The target is a RelE family toxin, the toxin component of a toxin-antitoxin system from Lactobacillaceae.

Target sequence: MEVNFYQAGCKNFFKKHVQQTDLIKSRITAAIDQERLTGMSKVKLASRHRVNGCPVYEFRLNLGKIGSARLAFTVANEQATVYFISSKLQKSSFSHDVERIIEKIC

Starting minibinder sequence: SEEKELYALFDEVEDTLIALMFKTRSPRYKRELKYFLDRISYLEDIVNAENLERIARRLRRVKAESRRVVAEARAEVERRAQ

Computed backbone of the complex, before any changes:
Amino acid sequence: MEVNFYQAGCKNFFKKHVQQTDLIKSRITAAIDQERLTGMSKVKLASRHRVNGCPVYEFRLNLGKIGSARLAFTVANEQATVYFISSKLQKSSFSHDVERIIEKIC
Amino acid sequence: SEEKELYALFDEVEDTLIALMFKTRSPRYKRELKYFLDRISYLEDIVNAENLERIARRLRRVKAESRRVVAEARAEVERRAQ
Repeated sequence: MEVNFYQAGCKNFFKKHVQQTDLIKSRITAAIDQERLTGMSKVKLASRHRVNGCPVYEFRLNLGKIGSARLAFTVANEQATVYFISSKLQKSSFSHDVERIIEKIC
Repeated sequence: SEEKELYALFDEVEDTLIALMFKTRSPRYKRELKYFLDRISYLEDIVNAENLERIARRLRRVKAESRRVVAEARAEVERRAQ
């Protein structure tokens, strides 16, 4: 499916990995597609709050040599929107940052 | 780092259980694999800087407890592939 990236929440992560941006986006797209096909086995709610009526999901993704990242996304109309990406893997720390990003949208 | 090693262990155990849960056609194995995945999910939720070693020990215990169902489910999947 098509995956869009919210600039304010994703720019800092991509600035750290300018040369691997296309690879990272491709791996994120593949990971979201796989989670939808396998019943969302690794996905959890990132927040009790919704964005435009959509639940916000999160999961941890291993990006190989780049390391691991956690990302928050919504799905609507066969499109996903990634609102936040971070190398912070601990869920409480990540969830706090996600709440700050989605406050700016809502 | 200790945190990096912990998340690598989560990846290893989770990926094994999820792959088998998806491939097995046994409802019993699916339930047993899901039981272990739910325990691991809880452990990941509570990770923090102060409990890394304790969580690592608990995760290794879950891995050890799952060995029988992993071996049995893997054998079933391999027999189907022949």

Every structure here is computed rather than measured, as is every gain, loss or lack of change in binding.

## Round 1: V47L

Binding after V47L is predicted to be far weaker than for the starting design, which remains the parent. Binder Val47 sits in a loop and only grazes target Gln90. Leucine is longer and branches farther from the backbone, and the variant has no reliable bound structure. So light a contact does not explain so large a loss.

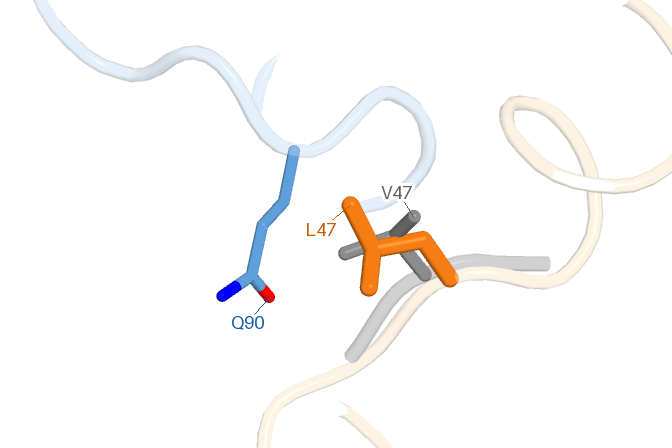
V47L laid onto the parent's pose, with the old side chain in gray, the new one in orange and target Gln90 in blue. In every panel, a dashed line is a polar contact in that particular model; the text counts only contacts that most of the models share.

## Round 2: A49D

The computed effect of A49D on binding, judged against the parent, is a large reduction. Ala49, in the same binder loop, also just brushes target Gln90. Aspartate adds a charged group, but the model cannot place this variant with confidence, so the cause is unclear. The parent is unchanged.

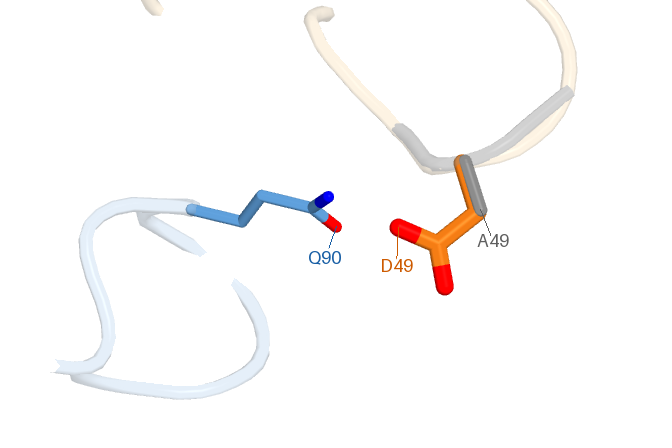
A49D laid onto the parent's pose, beside target Gln90.

## Round 3: E3A

Following E3A, the target is expected to be bound far worse than by the parent. Glu3, early in the binder's first helix, hydrogen-bonds to target Gln90. An alanine side chain cannot make that bond, which may be why no dependable complex emerges. Glu3 stays.

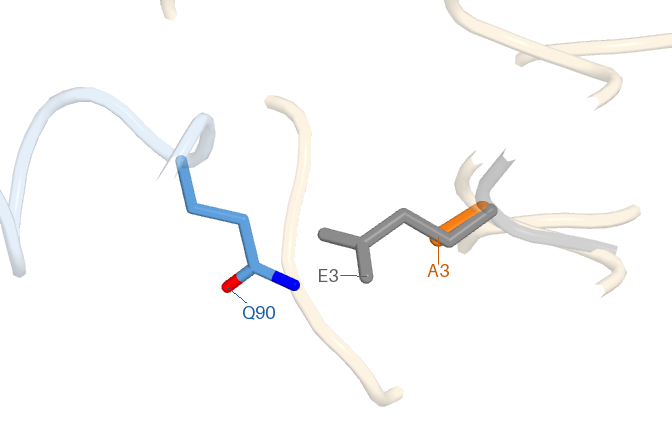
E3A overlaid on the parent's pose, with target Gln90.

## Round 4: E44D

If E44D is introduced into the binder, binding is predicted to improve. Glu44, in the second helix, forms salt bridges with target Lys44, Arg60 and Arg70, and Asp44 keeps them all with a side chain one methylene shorter. Elsewhere, binder Phe10 now rests against target Arg60, and binder Asp11 against target Asn62.

A plausible reading is that the shorter acid still satisfies this basic cluster while letting the first helix settle closer to the target's strands. The E44D variant becomes the parent.

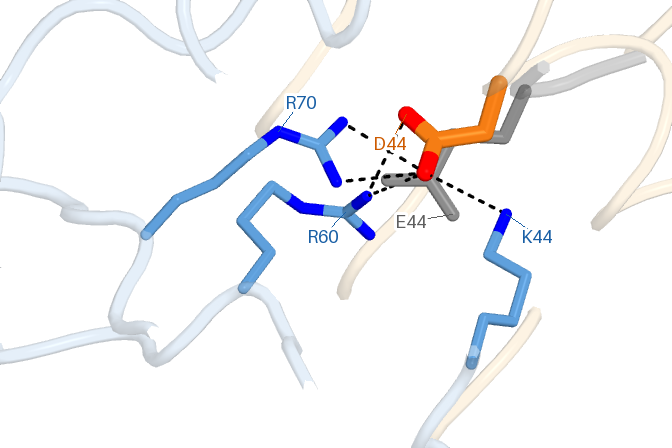
E44D with target Lys44, Arg60 and Arg70.

## Round 5: I18H

Modelled binding after I18H is stronger. In the parent, Ile18 of the first helix lies against target Lys42. His18 keeps that contact and also meets target Ser41, so a flat, polar ring may suit this polar loop better than a branched hydrocarbon. The gain comes even though binder Asp44 now sits near the like charge of target Glu58. I18H is carried forward with E44D.

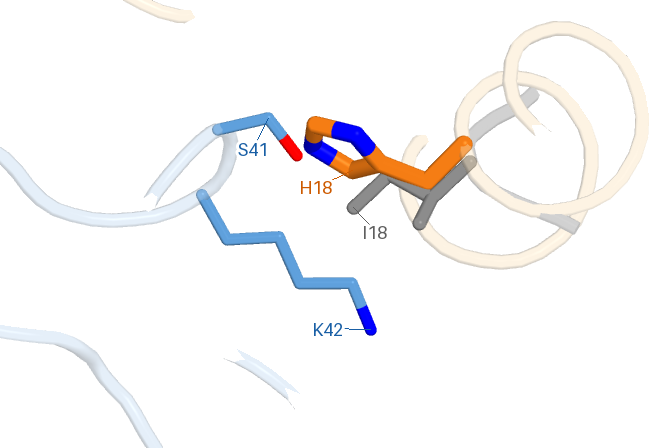
I18H with target Ser41 and Lys42.

## Round 6: M21R and S41E

Judged against the parent, the predicted effect of M21R with S41E is a reduction in binding. In the binder's first helix, Met21 grazes target Ser41, whereas Arg21 finds no lasting partner. In the second helix, the binder's own Ser41 hydrogen-bonds to target Lys44 through both backbone and side chain, whereas Glu41 merely leans on it.

Binder Asp44 and Asp45 also lose their salt bridges to Lys44, although Asp44 is no longer close to target Glu58. An extra acid beside a lysine might look favorable, yet the network around that lysine is disrupted. This probably contributes to the loss, but the two substitutions are not tested separately. The pair is set aside.

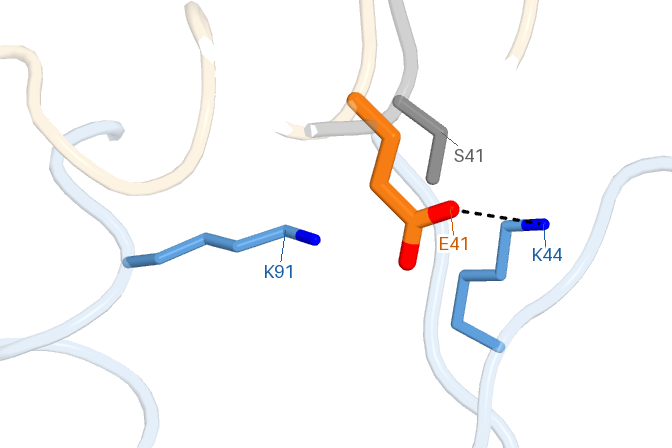
S41E with target Lys44 and Lys91.

## Round 7: E3Y

Following E3Y, the target is predicted to be bound much less well than by the parent. Binder Tyr3 only skims target Gln90, where Glu3 makes a hydrogen bond. Other contacts shift too: binder Asp11 moves its hydrogen bond from target Asn62 to Ser68, and binder Asp15 picks up Asn62. As with alanine, the loss of the Gln90 bond is a likely cause, and the new contacts apparently do not make up for it. Glu3 is retained.

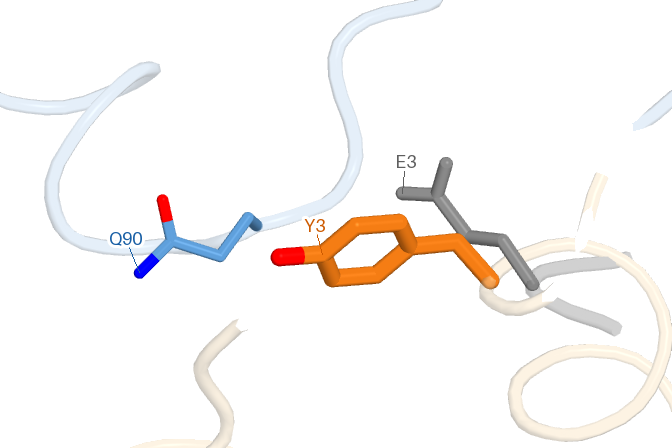
E3Y beside target Gln90.

## Round 8: E3L and F10Q

If E3L and F10Q are introduced together, binding is expected to weaken sharply. Leucine cannot reproduce the hydrogen bond from binder Glu3 to target Gln90, and glutamine removes the ring that binder Phe10 sets against target Arg60. The variant has no trustworthy placement. The earlier Glu3 substitutions suggest that E3L could be enough to cause this, leaving the cost of F10Q unknown. The parent stands.

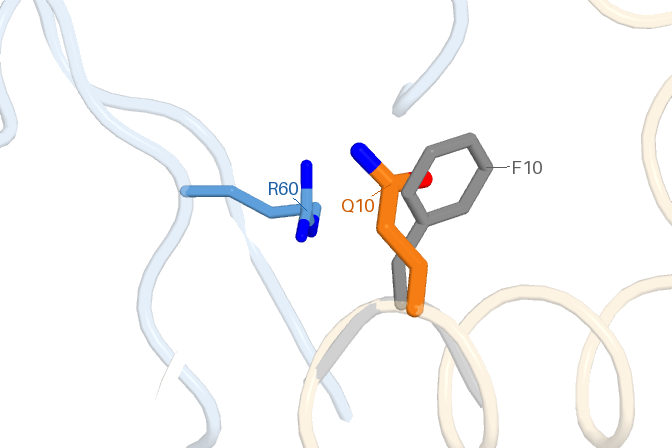
F10Q laid onto the parent's pose, with target Arg60.

## Round 9: Y7D

Predicted binding after Y7D is far weaker. Tyr7, in the binder's first helix, packs against target Arg60 and Leu89 and hydrogen-bonds to the Leu89 backbone. With aspartate, the bound arrangement is uncertain. Although its charge complements arginine, it probably lacks the surface and reach to span the target's strand and loop as tyrosine does. Tyr7 stays.

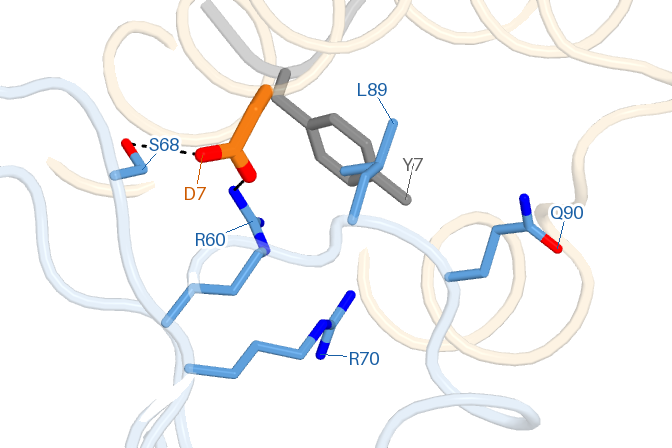
Y7D with target Arg60, Ser68, Arg70, Leu89 and Gln90.

## Round 10: D11I and D45L

The modelled effect of D11I with D45L is a large reduction in binding relative to the parent. Binder Asp11 forms a salt bridge with target Arg60 and a hydrogen bond with Asn62, while binder Asp45 pairs with target Lys44 and Lys91. Hydrophobic side chains can supply none of these bonds, and no convincing complex is found. Removing negative charge from both helices likely suits this basic surface poorly, though the share of each substitution is unknown. Neither is kept.

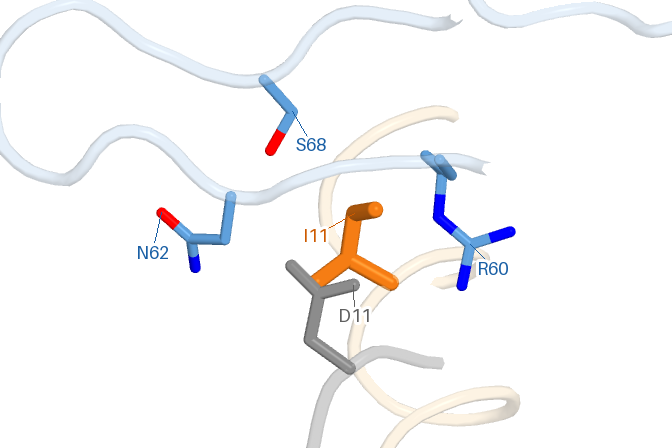
D11I overlaid on the parent's pose, with target Arg60, Asn62 and Ser68.

## Round 11: S1N and H18Q

Following S1N and H18Q, the target is computed to be bound far worse than by the parent. Neither serine nor asparagine at the binder's N-terminus holds a steady contact. Binder Gln18 keeps the histidine's packing against target Lys42, gives up target Ser41, and hydrogen-bonds to target Glu35 and Thr38.

Among other shifts, binder Glu14 gains a salt bridge to Lys42, and binder Asp11 trades its hydrogen bond to target Asn62 for one to Ser68. These contacts do not readily explain the loss, a reminder that new bonds need not mean a better design. The parent is unchanged.

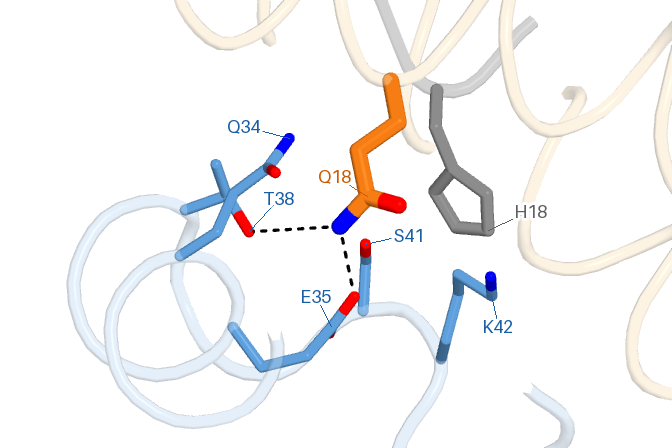
H18Q with target Gln34, Glu35, Thr38, Ser41 and Lys42.

## Round 12: D11L

If D11L is introduced, binding is predicted to weaken. Binder Leu11 still touches target Asn62, but it has neither the aspartate's hydrogen bond to that residue nor its salt bridge to target Arg60. Binder Asp45 also loses its bridge to target Lys91. Because leucine and aspartate have roughly similar shapes, the result suggests that the carboxylate is what matters here. Asp11 is retained.

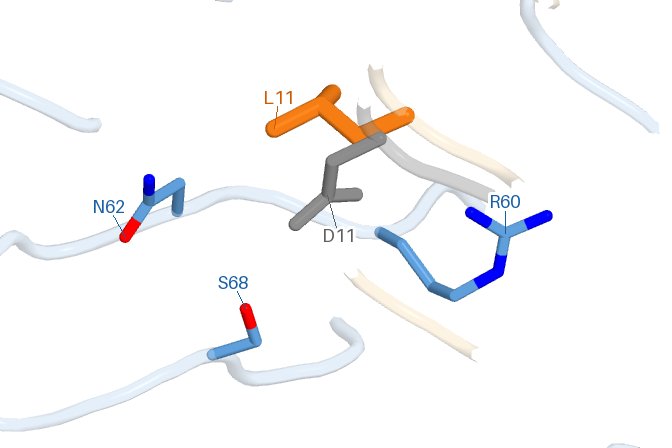
D11L with target Arg60, Asn62 and Ser68.

## Round 13: F10Y and E14D

Binding after F10Y and E14D is expected to be far weaker. Both are conservative changes in the binder's first helix, yet both positions let go of target Arg60. Tyr10 has no stable contact in place of the phenylalanine's packing, and Asp14 exchanges the glutamate's salt bridge for a faint touch on target Lys42.

Binder Glu3 also loses its hydrogen bond to target Gln90 and lies against Leu89, while binder Asn48 meets Gln90. A looser hold on Arg60 is a reasonable explanation, though neither substitution can be blamed alone. Both are dropped.

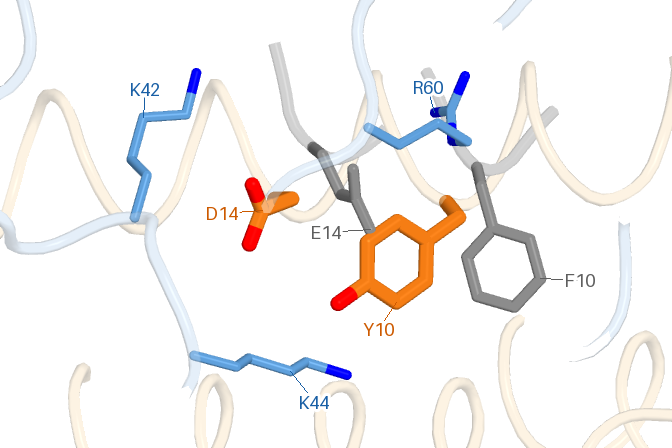
E14D and F10Y with target Lys42, Lys44 and Arg60.

## Round 14: F10E and D11S

Against the parent, the computed effect of F10E with D11S is a steep fall in binding. The pair effectively moves an acid one position along the binder's first helix. In doing so it removes the Phe10 ring and the Asp11 carboxylate, both of which engage target Arg60. No reliable bound structure results, which suggests that preserving net charge is not enough. The parent stands.

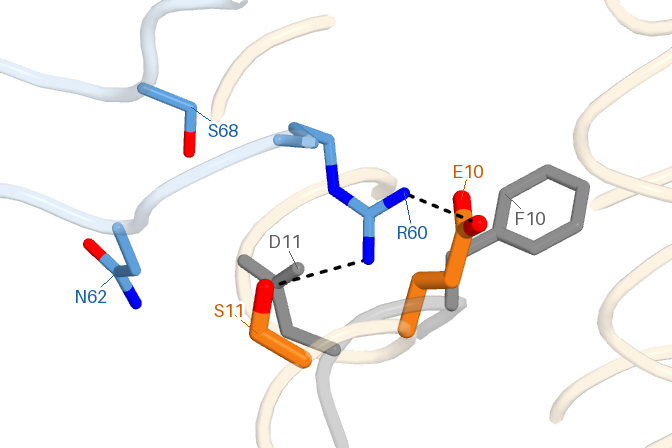
D11S and F10E with target Arg60, Asn62 and Ser68.

## Round 15: M21R and A49D

Following M21R and A49D, the target is predicted to be bound better than by the parent. Binder Arg21 only brushes target Ser41, much as methionine does. In the binder loop, Asp49 turns the alanine's marginal contact with target Gln90 into a hydrogen bond, a natural pairing of carboxylate and amide.

That bond may help, but A49D alone fares very poorly in round 2, before E44D and I18H are present. Its value may depend on those substitutions or on Arg21, so the credit belongs to the pair in this background. Both are carried into the new parent.

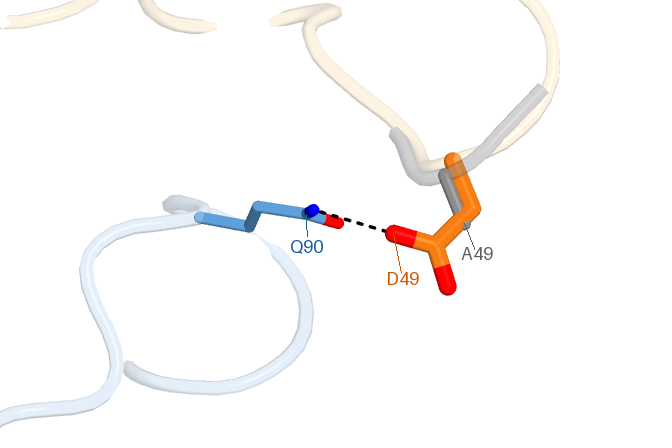
A49D beside target Gln90.

## Round 16: D44Y

If D44Y is introduced, modelled binding weakens greatly. Binder Asp44 lies close to the like charge of target Glu58, but it also bridges to target Lys44, Arg60 and Arg70. Tyrosine puts a bulky, neutral ring in its place, and the variant cannot be placed confidently. The lost attraction, perhaps together with crowding, appears to outweigh any relief from repulsion. Asp44 stays.

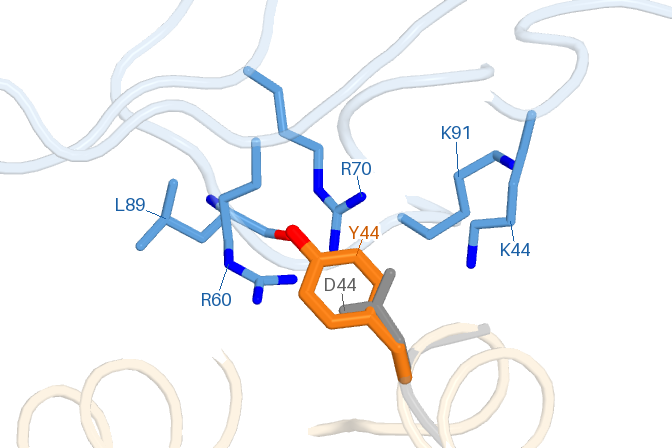
D44Y laid onto the parent's pose, with target Lys44, Arg60, Arg70, Leu89 and Lys91.

## Round 17: D49E

Predicted binding after D49E is about the same. Binder Glu49 keeps the negative charge but makes only glancing contact with target Gln90, in place of the aspartate's hydrogen bond. That particular bond therefore seems dispensable, a further reason not to credit it with the gain in round 15. The parent keeps Asp49.

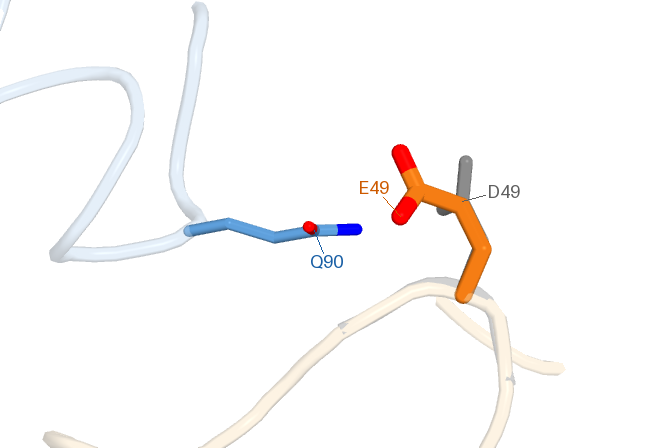
D49E beside target Gln90.

## Round 18: F22Y

The expected effect of F22Y on binding, judged against the parent, is neutral. Phe22, late in the binder's first helix, rests on Thr38 in a target helix, and Tyr22 does likewise. The shared ring presumably provides the contact, with the hydroxyl adding little. Phe22 is retained.

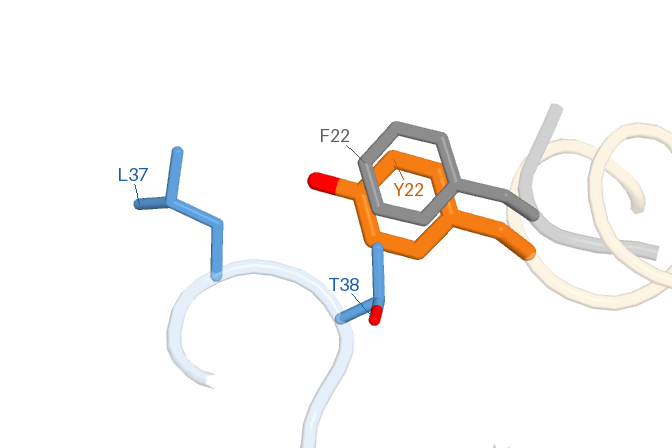
F22Y with target Leu37 and Thr38.

## The final design

The best design of the series carries E44D, I18H, M21R and A49D. It is predicted to bind far better than the starting design, and its interface is modelled with confidence.

Final sequence: SEEKELYALFDEVEDTLHALRFKTRSPRYKRELKYFLDRISYLDDIVNDENLERIARRLRRVKAESRRVVAEARAEVERRAQ

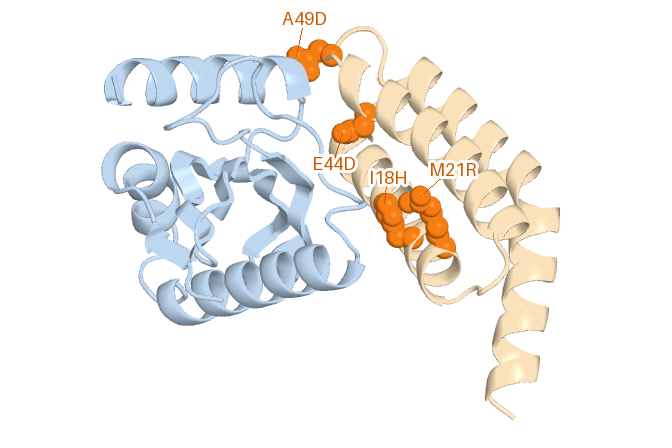
The whole final complex, with the target in pale blue, the binder in pale orange and the side chains that differ from the start as orange spheres.

## What this target wants from a binder

The predictions favor precisely placed acids facing the target's basic surface. On the binder's second helix, Asp44 engages target Lys44, Arg60 and Arg70 and is preferred to glutamate. Binder Asp45 pairs with target Lys44 and Lys91, and the small, polar binder Ser41 hydrogen-bonds to Lys44. On the first helix, the acids Asp11 and Glu14 and the aromatic rings of Tyr7 and Phe10 gather around target Arg60, with Tyr7 also reaching target Leu89.

Around target Gln90, the models favor glutamate at binder position 3 and valine over leucine at 47, and they accept either acid at 49 in the final background. Toward the other end of the interface, they favor histidine at binder position 18, against target Lys42, and either phenylalanine or tyrosine at 22, against target Thr38.

The predictions argue against replacing interface acids with hydrophobic side chains, removing the Tyr7 ring, or disturbing the networks around target Lys44 and Arg60. Even conservative substitutions can be costly in these models, and a substitution that fares poorly in one sequence may be part of an improvement in another.